Sequence variants of a minibinder against rat alpha-1B-glycoprotein

The target is the Ig-like V-type domain of alpha-1B-glycoprotein from Rattus norvegicus.

Target sequence: QLPPSLCLMGSYLTIYPQKTHETLACKAPRNAAEFQLRQGERVLNIQGFSPTRDATIYYVNLKELDNQSPFTCRYRMHKYMHVWSEDSKPVEL

Starting minibinder, 84 residues: HLISEKEYEKQGEKILAAVEKAAKAGDKKALAKAMLDEAKLVKKKLDTFDEMEKNGEKVSKEDKKNAKQRLKYAKQAYRIIKNN

Computed backbone of the complex, before any changes:
């Protein structure tokens, strides 16, 4: 059986320096196999790094973004590799 | 030098906390240091894998691949932060 829906919490948005990059932290309530950073339905091709098994950090170059839509992230677990979590609460630029 | 699995995970948690603190404060210097600490941590893990293999111990191919990827991205993040 699939687990209950999980809401991925914990985004960190830094505004310093505001014109070049933002730091985003995506945290899951449990260890994750994979994380995705998204804007709406678009999956961003940005590599994150994961100091722990339940979090990934993205350092996003703002000049490389096509638009200013809010960021969300989601994760999936090893046990349920074709089922993504619900998106996180959106984080605006 | 070499690092245990328990210590590796413990240090990873400390680095995550440091990244979040630095990002929240807008402290690029602290953020870059956290990336450098990440790279140093992962290098210790890779050295540990190499020593294990040298001694005939089996090392998970997946764990080694993940460590190499972590090292690559930590170095990449460090360079980007340092240059901006």
């Amino acid at each position: 059986q699939l687990p209950p829906s999980l809401c991925l919490m914990g985004s960190y948005l830094t505004i310093y320096p505001q014109k070049t990059h933002e730091t985003l932290a995506c945290k899951a309530p449990r260890n994750a196999a994979e994380f995705q950073l998204r804007q709406g339905e678009r999956v961003l091709n940005i590599q994150g790094f994961s100091p722990t098994r339940d979090a990934t950090i993205y350092y996003v170059n703002l000049k490389e973004l096509d638009n200013q839509s809010p960021f969300t992230c989601r994760y999936r677990m090893h046990k349920y590799m074709h089922v993504w979590s619900e998106d996180s609460k959106p984080v605006e630029l | 030098h070499l690092i245990s699995e328990k210590e590796y995970e413990k240090q990873g948690e400390k680095i995550l906390a440091a990244v979040e603190k630095a990002a929240k404060a807008g402290d690029k210097k602290a953020l870059a240091k956290a990336m450098l600490d990440e790279a140093k941590l992962v290098k210790k893990k890779l050295d540990t894998f190499d020593e294990m293999e040298k001694n005939g111990e089996k090392v998970s191919k997946e764990d080694k691949k993940n460590a190499k990827q972590r090292l690559k991205y930590a170095k990449q993040a460090y360079r980007i932060i340092k240059n901006n």

All structures and outcomes described here are computational predictions, and none has been checked by experiment.

With Y73H and I81Y, the first variant's predicted grip on the target is far looser than that of its parent, the starting design. Both original residues lie in the binder's third helix, where Y73 rests against and hydrogen-bonds to target Q47, and I81 lies against target Y59. The variant cannot be placed reliably on the target, so the effect of a shorter side chain at 73 cannot be told from that of a bulkier one at 81. Neither edit is kept.

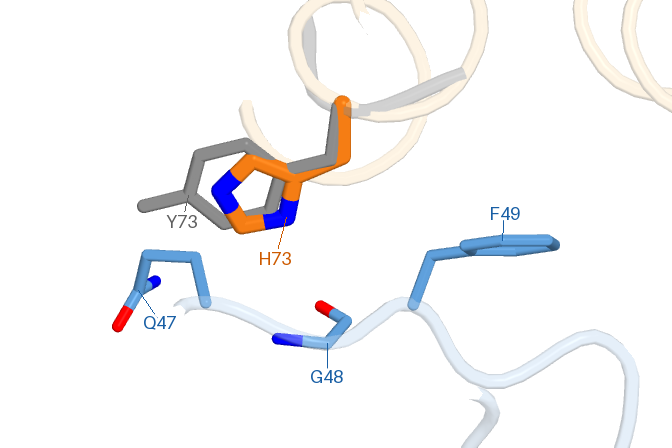
Y73H beside target Q47, G48 and F49, with the variant laid onto the parent's pose, the old side chain gray, the new one orange and target residues blue. The close-ups each come from a single predicted structure, whose polar contacts are dashed; a bond that most other predictions lack is treated as absent in the text.

Swapping in E38L is expected to leave the design a far weaker binder. In the parent, E38 of the second helix leans against target F49. Leucine might seem a natural partner for that aromatic ring, but the modelled variant has no dependable binding position, and the contacts offer no explanation. Added hydrophobicity alone appears insufficient here, and the parent stands.

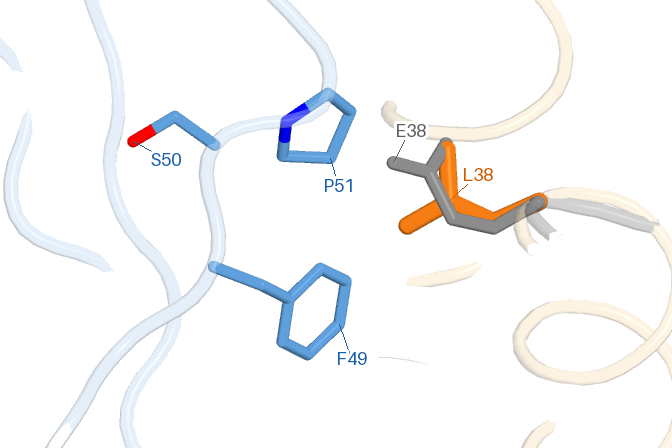
E38L near target F49, S50 and P51, with the variant superimposed on the parent's pose.

The variant carrying I80V and N84R, built from the same parent, is predicted to be much the weaker binder. Binder I80, in the third helix, contacts target Y59, while the terminal loop residue N84 lies against target H21. Valine offers less nonpolar surface, and arginine brings a long, charged side chain. Either could disturb this end of the interface, but the new arrangement is too uncertain to say. Both edits are dropped.

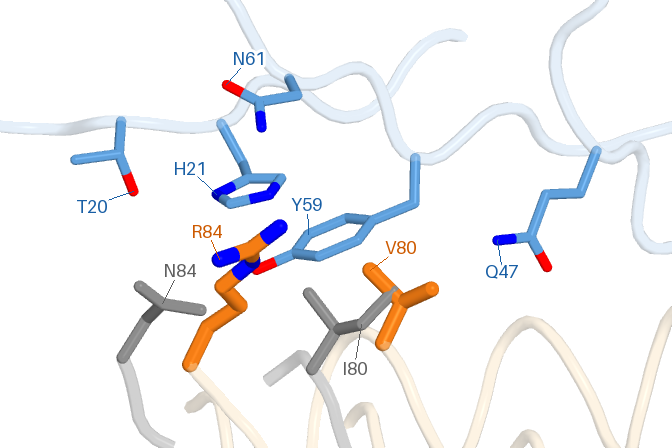
I80V and N84R with target residues including H21, Q47 and Y59.

In the variant with L31F and N84L, the computed interaction with the target is greatly weakened. The parent's L31 reaches from the second helix to target Y59, and its N84 meets target H21. No trustworthy contacts emerge for the replacements. Phenylalanine may crowd the tyrosine, or leucine may be a poor partner for the polar histidine. The starting design remains the parent.

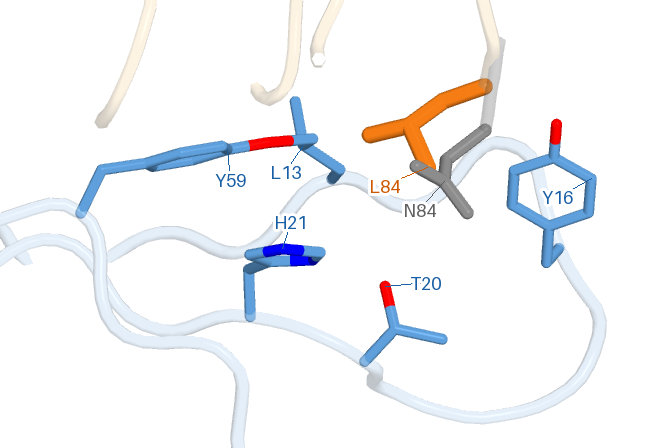
N84L with target residues including T20, H21 and Y59.

If K28S and Y73Q go ahead, the parent is predicted to be outperformed as a binder. Binder position 28, in the second helix, has no consistent target contact as either lysine or serine. At 73, glutamine gives up the tyrosine's packing and hydrogen bond with target Q47 and only grazes that residue, while binder E20 gains contact with target A25. The binder may settle differently without the large ring, although the local contacts do not explain the gain and neither edit can be credited alone. This variant becomes the parent.

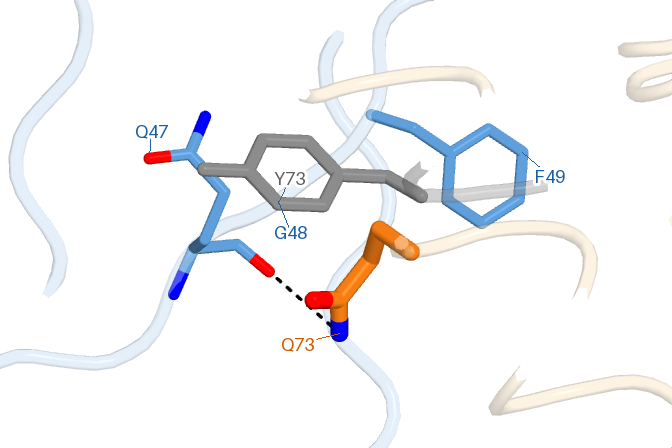
Y73Q beside target Q47, G48 and F49.

The model suggests that L16F with E20W leaves affinity far lower than before. Both sites are in the binder's first helix. L16 nestles among target P51, T52, A55 and I57, while E20 hydrogen-bonds to target Y16, lies against that residue and A25, and forms a salt bridge with K27. The variant finds no convincing placement, perhaps because one or both aromatic side chains are too large for these surroundings. The edits are discarded.

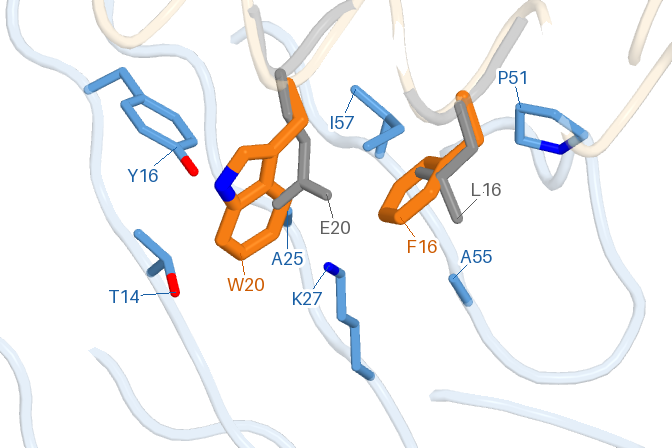
L16F and E20W overlaid on the parent's pose, among target residues including Y16, K27, P51 and I57.

With E9H and E20A, the modelled grip on the target is much looser than the parent's. The original glutamates of the first helix form salt bridges, E9 with target R53 and E20 with target K27. In the variant, H9 makes no lasting contact, and A20 only brushes target Y16, with no hydrogen bond to it. Lost charge pairing is a plausible cause, though the share of each edit is unknown. Both glutamates stay.

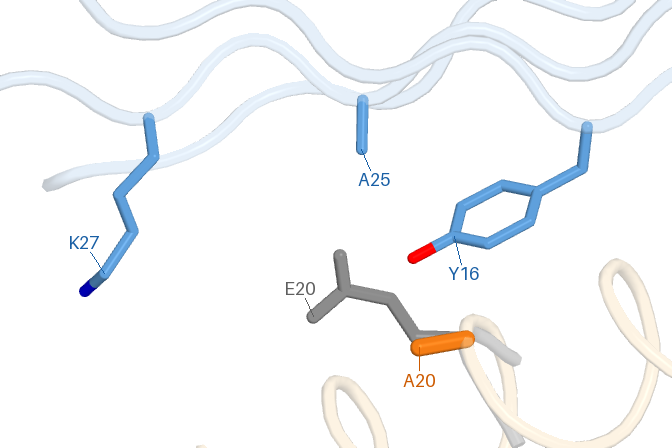
E20A facing target Y16, A25 and K27.

Introducing A23Q is predicted to make the design a far weaker binder. The parent's A23, in the first helix, sits against target Y16 and T23, whereas the glutamine variant has no well-defined bound position. A contact made by a methyl group implies a close approach of the helix, so there is probably little room for a longer, polar side chain. Alanine is retained.

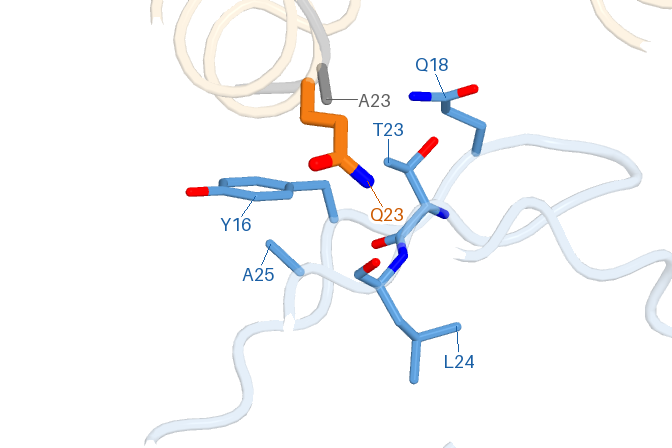
A23Q laid onto the parent's pose, near target residues including Y16, Q18 and T23.

Built from the same parent, the variant with E20F and I81V is computed to be by far the weaker binder. Phenylalanine cannot reproduce the salt bridge from binder E20 to target K27 or its hydrogen bond to target Y16, and valine shortens the side chain that meets target Y59. Either loss could matter, but the predicted complex is too uncertain to show what replaces them. Neither edit is carried forward.

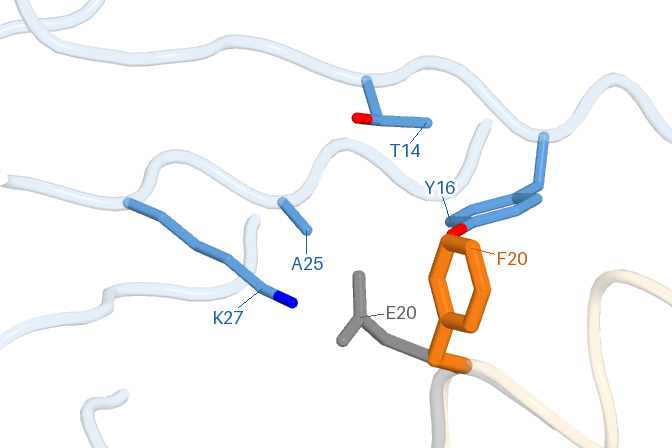
E20F superimposed on the parent's pose, with target T14, Y16, A25 and K27.

In the variant combining E20Q and I81L, the predicted interaction is severely weakened. Both edits are conservative: glutamine keeps the shape of E20 but removes the charge facing target K27, and leucine moves the branch point of the side chain against target Y59. Even so, no reliable binding geometry results. Charge at 20, shape at 81 or both may be responsible, and the parent is unchanged.

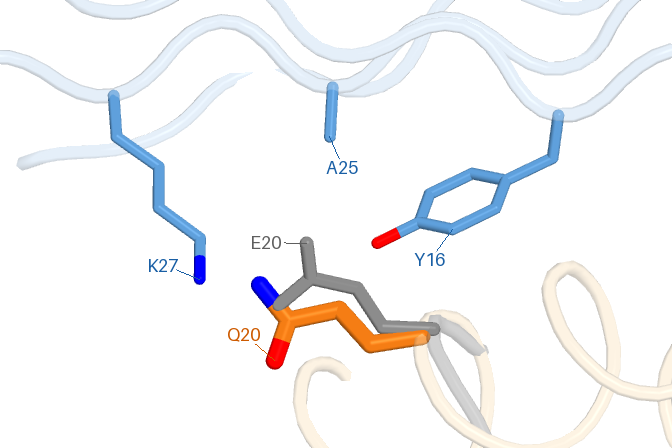
E20Q overlaid on the parent's pose, beside target Y16, A25 and K27.

If I81F is made alone, the parent is expected to remain much the better binder. Its isoleucine rests on target Y59, and the phenylalanine variant cannot be positioned with any certainty. Aromatic rings can stack favorably, but only with suitable space and orientation. This isolated edit suggests that the site suits a compact aliphatic side chain better than a ring, so I81 stays.

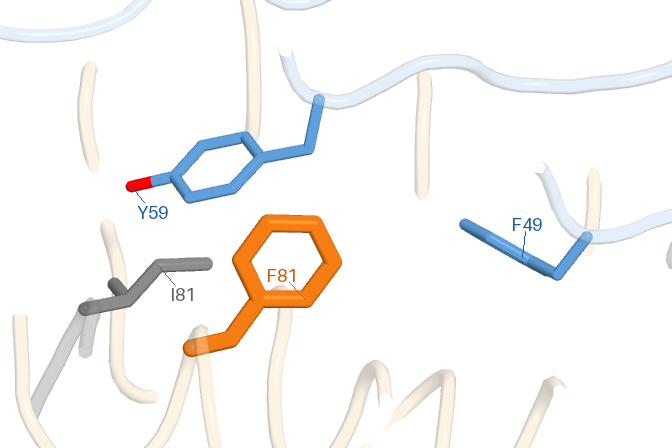
I81F with target F49 and Y59.

According to the model, E38F with R70L leaves affinity higher than before. In the current parent, E38 only skims target S50 and P51, whereas F38 packs against both. Binder position 70, in the third helix, is in marginal contact with target S50 before and after. Aromatic faces commonly associate with proline rings, which may explain why phenylalanine fits where leucine, in the starting design, does not. Both edits pass into the new parent.

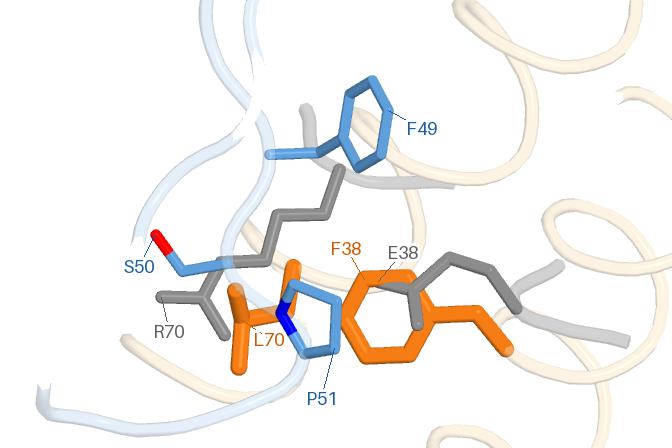
E38F and R70L near target F49, S50 and P51.

The F38E variant's predicted grip on the target is looser than its parent's. The restored glutamate contacts target P51 but loses the packing against S50, and a new contact between binder V19 and target F49 apparently does not compensate. Because L70 is still present, this reversal isolates position 38 and supports a contribution from the phenylalanine itself. F38 is kept.

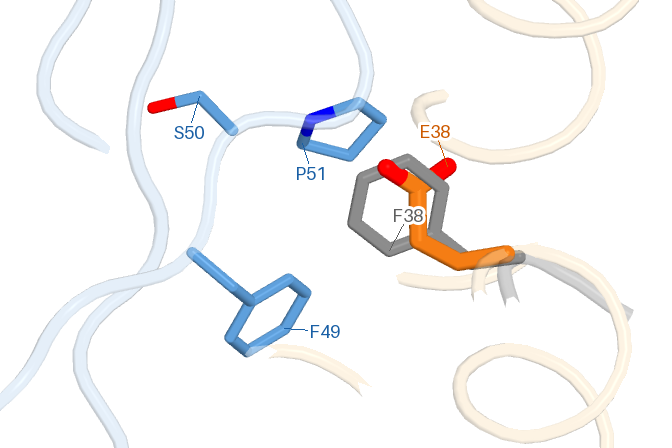
F38E beside target F49, S50 and P51.

Swapping in S28K and Q73N is expected to give a much weaker binder. In this parent, Q73 lies against target Q47, while the shorter N73 only grazes Q47 and G48. Binder K28 gains a glancing contact with target Y59 that serine lacks, and binder N84 loses its hydrogen bond to target H21. These scattered changes suggest a less favorable seating, without showing which edit causes it. The pair is set aside.

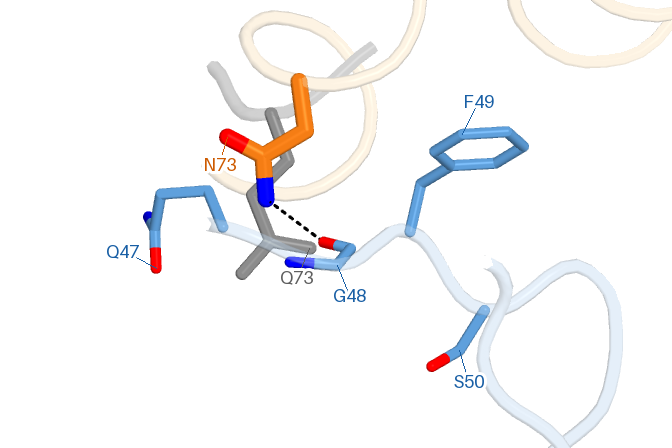
Q73N alongside target Q47, G48, F49 and S50.

The M35A variant, made from the same parent, is predicted to be the stronger binder. This second-helix position contacts target F49 as either methionine or alanine, and with the smaller residue binder V19 also reaches the ring. Removing the long methionine side chain may let F49 settle further between the binder's helices, so that trimming one residue improves the packing of its neighbors. M35A is carried forward into the parent.

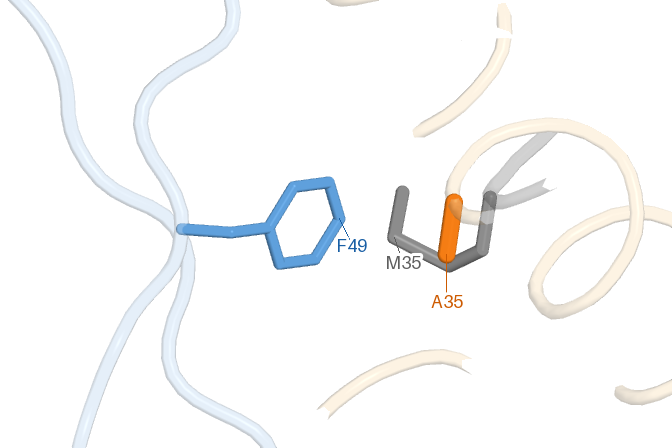
M35A next to target F49.

With F38Y and Q73D, the computed interaction is greatly weakened. Binder Y38 preserves the contacts with target F49, S50 and P51 and adds a hydrogen bond to the S50 backbone, while binder Q76 gains contact with target Q47. At 73, aspartate keeps the glutamine's faint contacts with target Q47 and G48 but not with F49. These changes do not account for so large a decline. The cost of partly burying a hydroxyl or a carboxylate is one possibility. Neither edit is adopted.

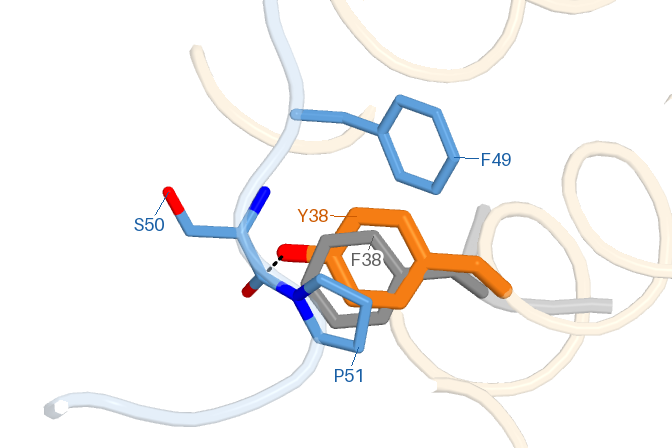
F38Y with target F49, S50 and P51.

If A74M goes ahead, the parent is predicted to be the better binder by a wide margin. Its A74, in the third helix, lies just within reach of target F49, and the methionine variant yields no credible bound arrangement. The longer side chain may intrude on space that F49 needs, a reading consistent with the benefit of removing methionine at 35, or it may disturb the helical bundle. A74 remains.

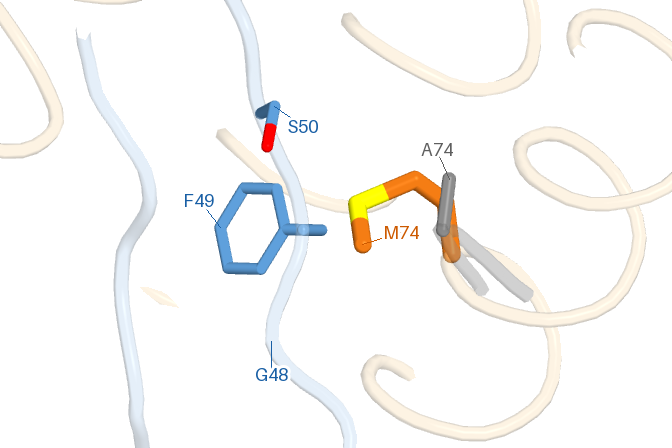
A74M laid onto the parent's pose, near target G48, F49 and S50.

The model suggests that E20I with N84Q leaves affinity about where it is in the parent. Binder I20 loses the salt bridge to target K27 and the hydrogen bond to target Y16, which it now touches only lightly. Binder Q84 keeps the hydrogen bond and packing with target H21 and also reaches target Y59. A gain at 84 may offset a loss at 20, or both effects may be small. Either way, E20 appears replaceable in this setting, but the parent is retained.

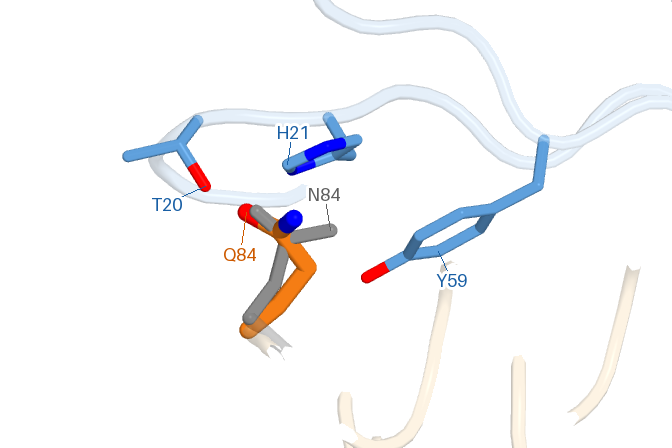
N84Q with target T20, H21 and Y59.

With L16D and Q73R, the predicted grip is far looser than before. The binder shifts on the target. D16 leaves the leucine's site among target P51, T52, A55 and I57 to hydrogen-bond with S11 and lie against Y12, while R73 meets target L8 instead of skimming Q47 to F49. Binder E13, V19 and E20 lose their respective contacts with target T52, F49 and K27. A charge at a largely nonpolar site is a likely cause, although the arginine may contribute. Both edits are rejected.

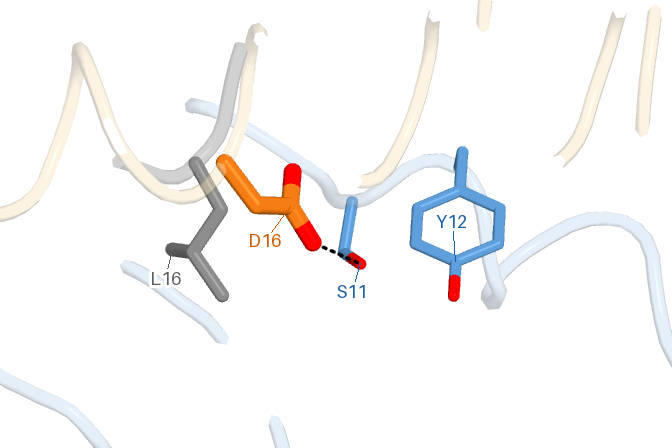
L16D near target S11 and Y12, with the parent binder laid onto the variant's pose.

The best design of the series is therefore the M35A variant, which also carries K28S, E38F, R70L and Y73Q. It is predicted to bind far better than the starting design, and its interface is modelled with confidence.

Final sequence: HLISEKEYEKQGEKILAAVEKAAKAGDSKALAKAALDFAKLVKKKLDTFDEMEKNGEKVSKEDKKNAKQLLKQAKQAYRIIKNN

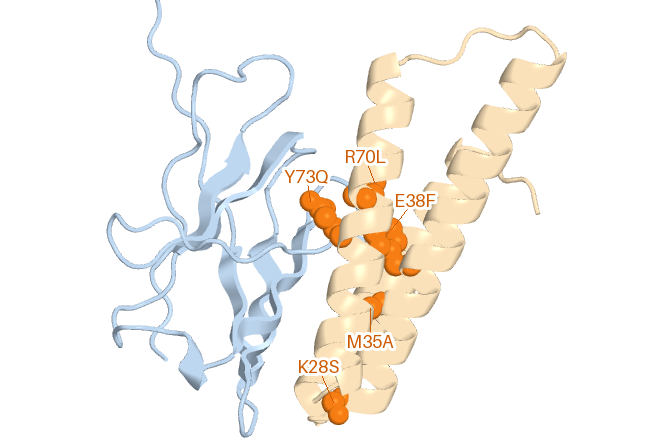
The whole final complex, with the target pale blue, the binder pale orange and the side chains that differ from the start as orange spheres.

The predictions favor a binder that fits closely around the target loop containing F49, S50 and P51. Binder V19, A35, F38 and A77 surround target F49, while I15, L16 and F38 meet target P51, and L16 continues onto the strand residues A55 and I57. The clearest preferences are for phenylalanine at 38 and for alanine over methionine at 35 and 74, suggesting that this loop needs both an aromatic partner and room for its own ring. Alanine is likewise favored at 23, against target Y16 and T23, and the aliphatic L31, I80 and I81 cover target Y59.

Polar contacts complete the modelled interface. Binder E9 pairs with target R53, E20 with target K27 and Y16, and N84 with target H21, although isoleucine at 20 together with glutamine at 84 does about as well. Glutamine is the favored residue at 73, on evidence from paired edits only. Single edits argue against Q23, L38, M74 and F81 in the binder, and paired edits, less directly, against an acidic residue at 16 or aromatic rings at 16 and 20. Overall, the predictions favor side chains matched in size to each site, with a ring at 38, branched aliphatic residues against target I57 and Y59, and small residues where the target comes close to the helices.